Substitutions in a minibinder against a BON domain protein

The target was a BON domain-containing protein from Cyanophyceae, possibly a single domain of it. Its binding site was a largely helical surface with adjoining loops. All structures and binding effects described here were predicted by computation, and none was measured.

Target sequence: MTYSLLNTIPPERIGLNGEYDHSGLAKRVSQAFQAHFSIQDLEGLRVKQRGKVVILMGNVRSSELLNQLKTIALGIEGAINVETYGIRFR

Starting binder, 87 residues: QLSEDEKIVLKIKQIIKNAKSAEEAMRKFYIMLISLIKSGKMSSTMKITFIIIKYSLLRRQQQEQQGEEGEGGEEDEYYDFGNYYYQ

On the binder's first helix, Glu6, Val9 and Leu10 gathered around target Leu74. Glu6 also formed a salt bridge with target Lys70, and Lys13 hydrogen-bonded to the target backbone at Leu74, Ile76 and Ala79. On the third helix, Thr45, Ile48, Ile52, Ile53 and Ser56 covered a strip including target His36, Ile72, Ile76 and Glu77. Each step made substitutions in the working design, meaning the best binder so far.

Step 1 tried Leu10→Glu/Gly70→Ala, and predicted affinity decreased sharply. Leu10 had rested against target Leu74, whereas glutamate only grazed it and target Ile80. Binder position 70, in a loop, lost a faint contact with target Tyr3. A charge probably suited the hydrophobic leucine poorly, although the substitutions were not tested apart. Neither was kept.

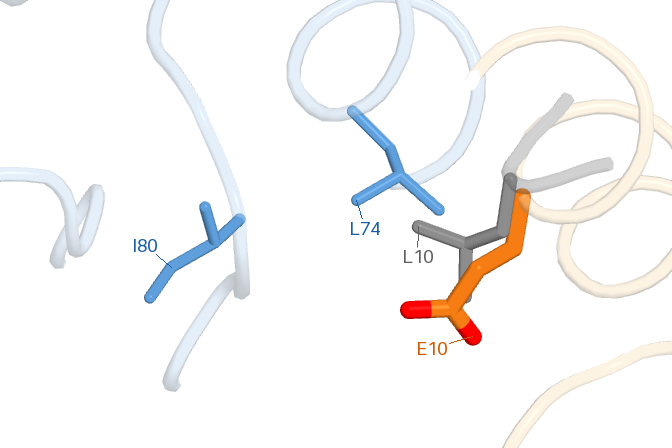
Leu10→Glu beside target Leu74 and Ile80, with the old side chain gray, the new one orange and target residues blue. Here and below, any dashes link polar atoms that lie close in one sampled model; the discussion ignores those that don't recur across predictions.

Step 2 introduced Thr49→Val/Arg60→Lys, which increased predicted affinity. On the third helix, Thr49 had only brushed target Thr71, Ile72 and Gly75, but valine settled against Thr71 and Ile72. Valine has a methyl group in place of threonine's hydroxyl, plausibly a better match for this largely nonpolar patch. Position 60 made no lasting contact before or after. As the binder shifted, its Thr45 gained a hydrogen bond to target Gln68 and its Ile53 loosened from target Gly75. This became the working design.

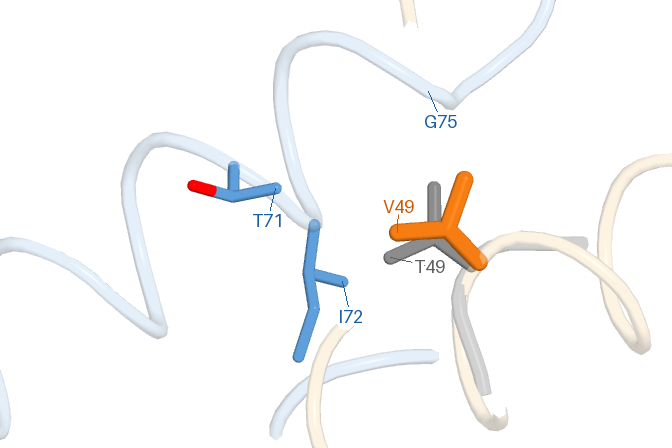
Thr49→Val with target Thr71, Ile72 and Gly75.

With Glu6→Ile/Lys13→Glu/Asp80→Glu in step 3, predicted affinity decreased greatly. The variant could not be placed reliably, so its contacts were unknown. Isoleucine cannot keep the salt bridge to target Lys70, and glutamate cannot donate hydrogen bonds to backbone carbonyls as binder Lys13 presumably did. Either loss may have mattered, while Asp80 had no stable contact to lose. The set was discarded.

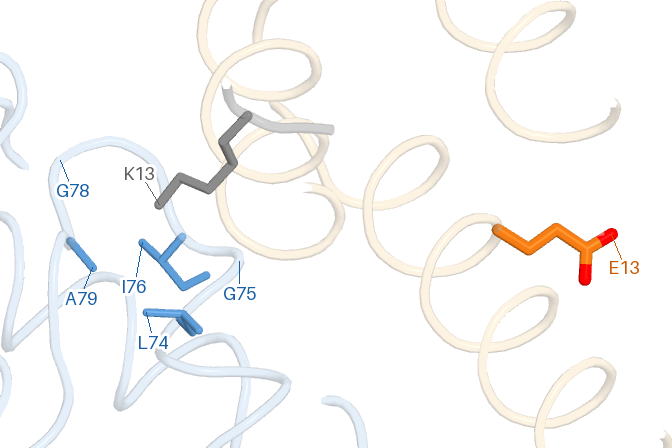
Lys13→Glu, laid onto the earlier pose, near target Leu74, Ile76 and Ala79.

Step 4, Ile52→Phe/Asp80→Glu, decreased predicted affinity. Phenylalanine preserved the contact with target Ile76 and also reached target Ala32, but the binder moved and its Thr45 lost the hydrogen bond to target Gln68. Position 80 stayed out of the interface. The ring may have been too bulky despite its added contact, and the working design stood.

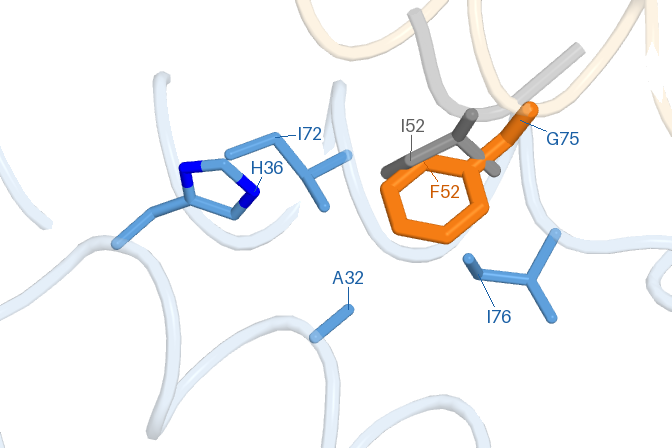
Ile52→Phe among target Ala32, His36 and Ile76.

Step 5 combined Leu10→Trp/Glu68→Leu/Tyr84→Met, and predicted affinity decreased. Tryptophan gave up leucine's packing against target Leu74 and merely skimmed target Ile80, suggesting that a larger hydrophobic group was no substitute for a fitting one. In the binder's loops, position 68 lost a glancing contact with target Asn7 and position 84 gained one with target Gln34. None was retained.

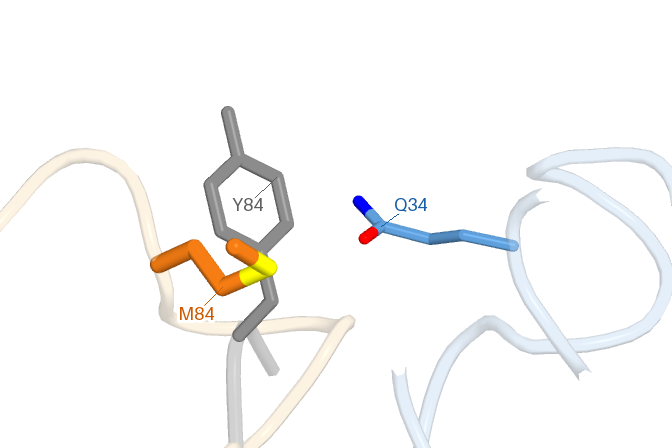
Tyr84→Met near target Gln34, with the old binder laid onto the new pose.

In step 6, Glu6→Gln/Ala22→Leu/Ser56→Gln brought an increase in predicted affinity. The binder adopted a different pose, in which Gln6 traded the salt bridge with target Lys70 for hydrogen bonds to target Thr71 and the Asn67 backbone, while still lying against Thr71 and Leu74. Ser56 had scarcely reached target Glu77, whereas the longer Gln56 hydrogen-bonded to the target backbone at Gly75 and Glu77 and leaned on Ile76 and Glu77. Position 22, on the second helix, remained outside the interface. The glutamines, whose amides both donate and accept hydrogen bonds, were plausible contributors, though neither was isolated. All three substitutions entered the working design.

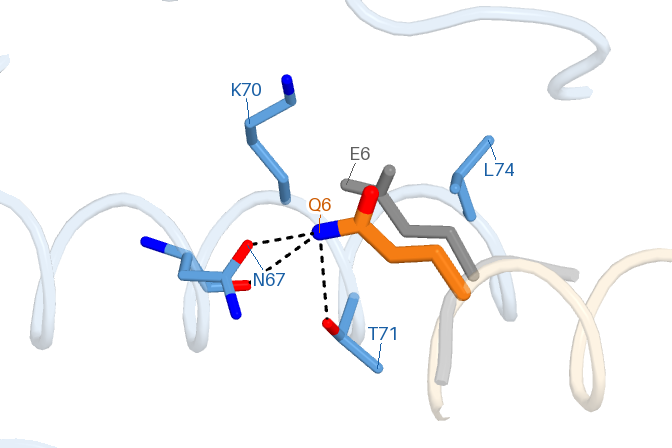
Glu6→Gln with target Asn67, Lys70, Thr71 and Leu74.

Step 7 tested Gln6→His/Ile48→Arg/Ile53→Leu and gave a large decrease in predicted affinity. In a changed pose, histidine kept the hydrogen bond to target Thr71 but lost the one to Asn67. Arg48 still lay against target His36 and Ile72, though it brought a charge where isoleucine had been, which may have been costly to bury. Position 53 remained marginal at target Gly75. The variant was dropped.

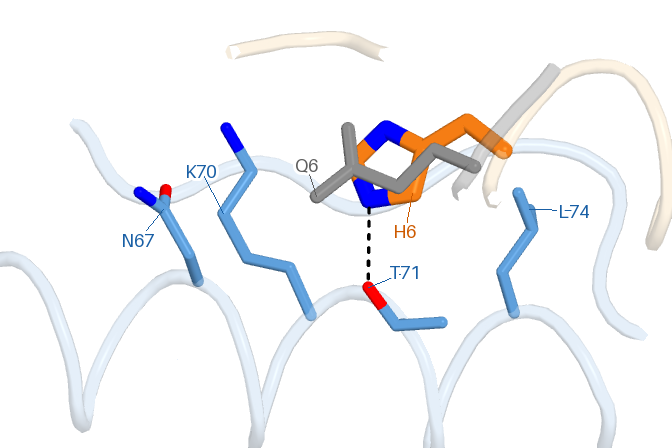
Gln6→His with target Asn67, Lys70, Thr71 and Leu74.

Step 8, Ile12→Val/Met46→Leu, left predicted affinity about the same. Position 12 did not engage the target, and position 46 lost only a light touch on target Thr71. Elsewhere, binder Thr45 regained its hydrogen bond to target Gln68 but left Ile72, and the bonds to the target backbone at Asn67 and Gly75 disappeared. These rearrangements had no clear net effect, so the step 6 design stayed.

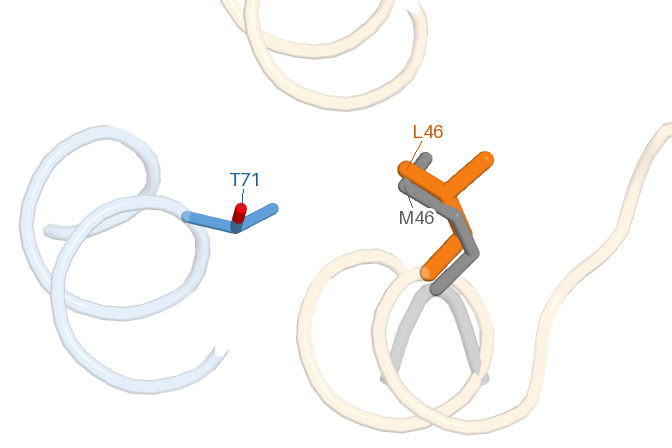
Met46→Leu beside target Thr71.

After Gln14→Arg/Gln62→Arg/Gln63→Ala in step 9, predicted affinity was essentially unchanged. None of these helical positions held a lasting target contact in either form, which probably explained their tolerance, although a shift altered some contacts of binder Gln6 and Thr45. The substitutions were not adopted.

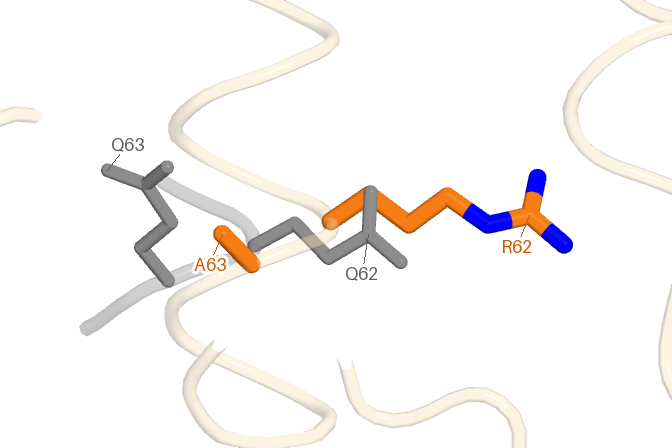
Gln62→Arg and Gln63→Ala, with no target residue close enough to draw.

Step 10 made Leu10→Ala/Lys60→Arg, and predicted affinity decreased. In the working design, Lys60 had come to form a salt bridge with target Glu77, which arginine only brushed despite having the same charge. Position 10 now touched target Leu74 lightly with either side chain, but binder Gln6 lost its packing on that leucine, as binder Thr45 did on target Ile72. The lost bridge, the looser packing or both could have been responsible. Leu10 and Lys60 stayed.

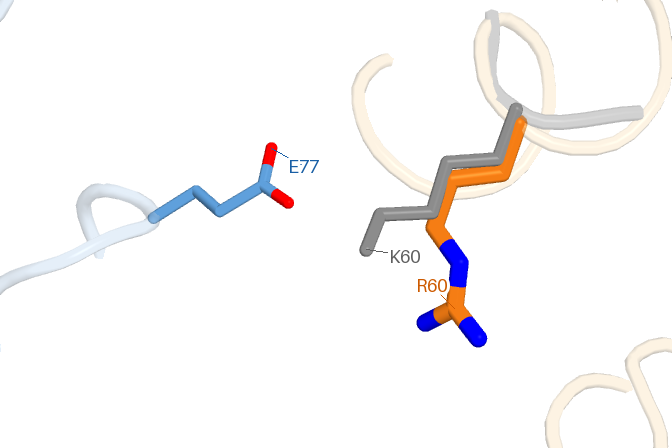
Lys60→Arg beside target Glu77.

Ser3→Thr/Lys11→Ala, in step 11, made no appreciable difference to predicted affinity. Loop residue Ser3 had grazed target Thr71, and threonine rested against target Asn67 instead, while position 11 stayed clear of the target. The new peripheral contact apparently added little, and the pair was not carried forward.

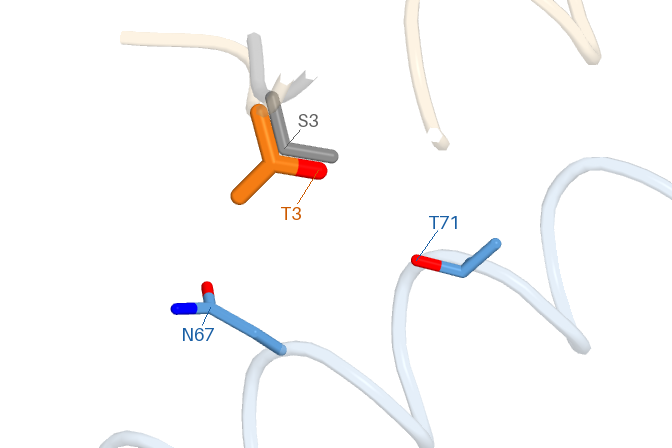
Ser3→Thr with target Asn67 and Thr71.

Step 12 tried Ile48→Leu/Gln56→Arg, and predicted affinity decreased steeply. Leucine met target His36 and Ile72 as isoleucine had. Arg56 gained a salt bridge with target Glu77 but gave up glutamine's backbone hydrogen bonds and its contact with target Ile76. The charge pair may have been a poor exchange, although leucine's different branching could also have contributed. Both were set aside.

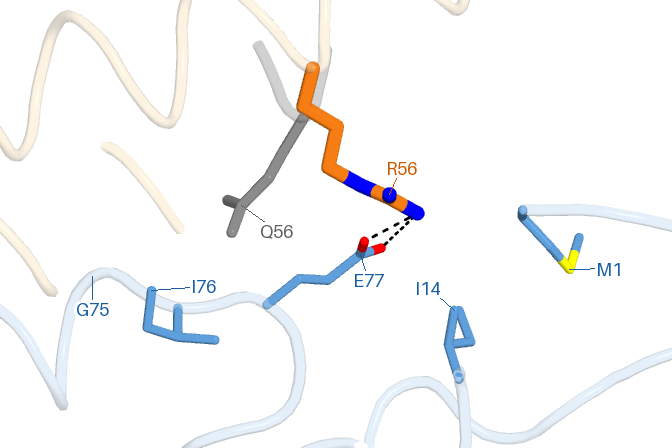
Gln56→Arg near target Gly75, Ile76 and Glu77.

For Met46→Tyr/Ile52→Leu/Gln56→Asn in step 13, the result was a large decrease in predicted affinity. No dependable binding arrangement emerged. Asparagine, one methylene shorter than glutamine, might have fallen short of the target backbone, but reshaping the contact with target Ile76 or adding a ring near target Thr71 could also have hurt. The working design was retained.

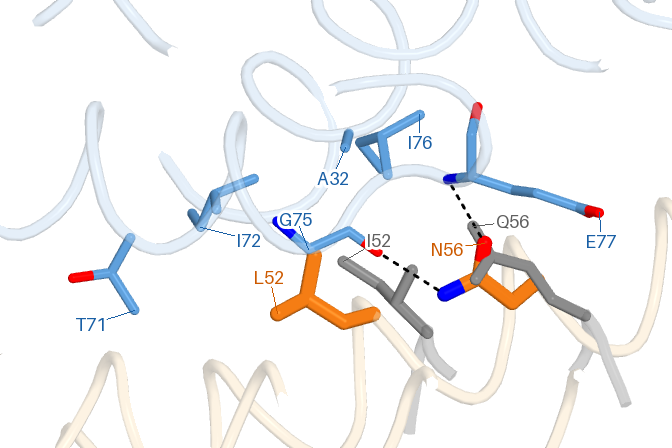
Ile52→Leu and Gln56→Asn near target Gly75, Ile76 and Glu77.

Step 14, Gln6→Arg/Thr45→Lys/Ile53→Leu, greatly decreased predicted affinity and was rejected. The binder's placement became too uncertain for contacts to explain the result. Gln6 and Thr45 had both sat against target Thr71, so long, positively charged replacements may have crowded that region.

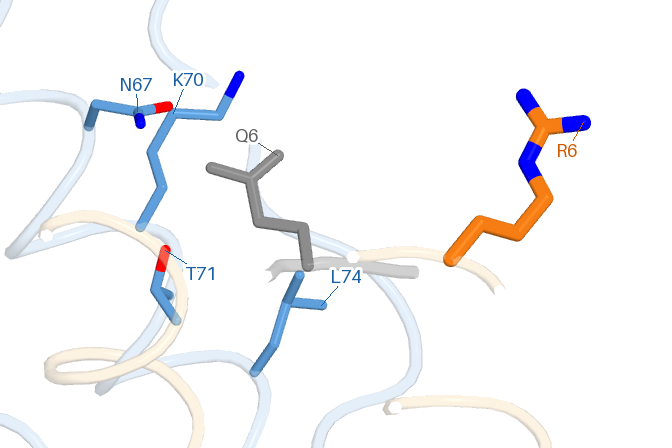
Gln6→Arg, laid onto the earlier pose, with target Asn67, Lys70, Thr71 and Leu74.

With Val9→Tyr/Ile48→Ser/Ile52→Tyr in step 15, predicted affinity decreased sharply, and no trustworthy complex was obtained. Compact hydrophobic side chains facing target Leu74 and Ile76 had become large rings, and the one facing target His36 and Ile72 had become small and polar. Together these changes probably disrupted the nonpolar fit. None was kept.

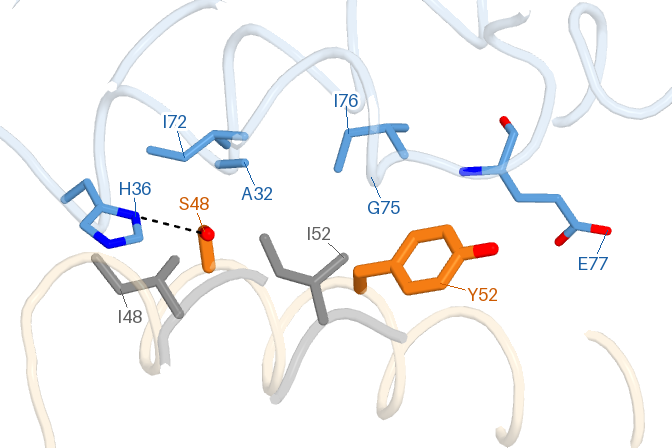
Ile48→Ser and Ile52→Tyr among target Ala32, His36, Ile72 and Ile76.

Step 16 introduced Gln6→Asn/Lys13→Arg/Val49→Ile, with a large decrease in predicted affinity. The variant could not be positioned with confidence and was discarded. Each substitution preserved chemical character but changed reach or bulk at an interface position, which suggested that geometry mattered as well as chemistry.

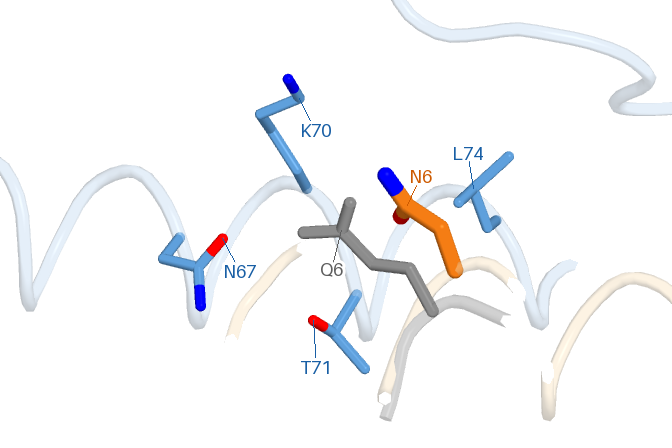
Gln6→Asn, laid onto the earlier pose, with target Asn67, Lys70, Thr71 and Leu74.

The best design overall came from step 6 and carried Glu6→Gln/Ala22→Leu/Thr49→Val/Ser56→Gln/Arg60→Lys. It had higher predicted affinity than the starting binder and a confidently modelled interface.

Final sequence: QLSEDQKIVLKIKQIIKNAKSLEEAMRKFYIMLISLIKSGKMSSTMKIVFIIIKYQLLRKQQQEQQGEEGEGGEEDEYYDFGNYYYQ

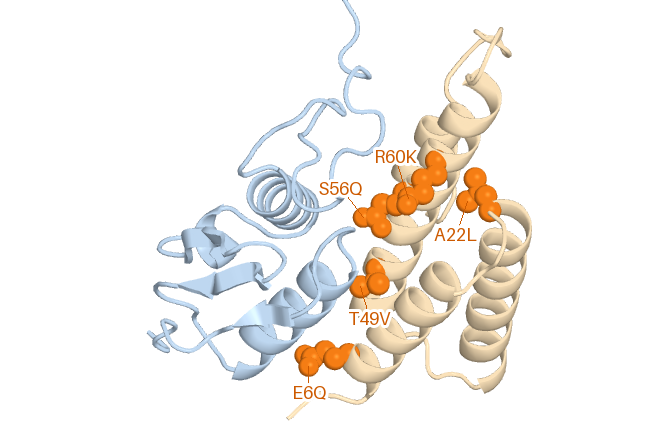
The final complex, with the target pale blue, the binder pale orange and side chains that differ from the start as orange spheres.

Against this target, the predictions favored compact side chains at the center of the interface: binder Val9 on target Leu74, Thr45 and Val49 on target Thr71 and Ile72, Ile48 on target His36 and Ile72, and Ile52 on target Ile76. Around them they favored polar groups able to reach the target backbone, namely binder Gln6, Lys13 and Gln56, along with Lys60 paired with target Glu77. Because substitutions came in groups, these individual preferences remained inferences. The predictions argued for keeping binder Leu10, for avoiding charges and large rings at the hydrophobic positions, and for caution with even conservative changes in the length of the hydrogen-bonding side chains.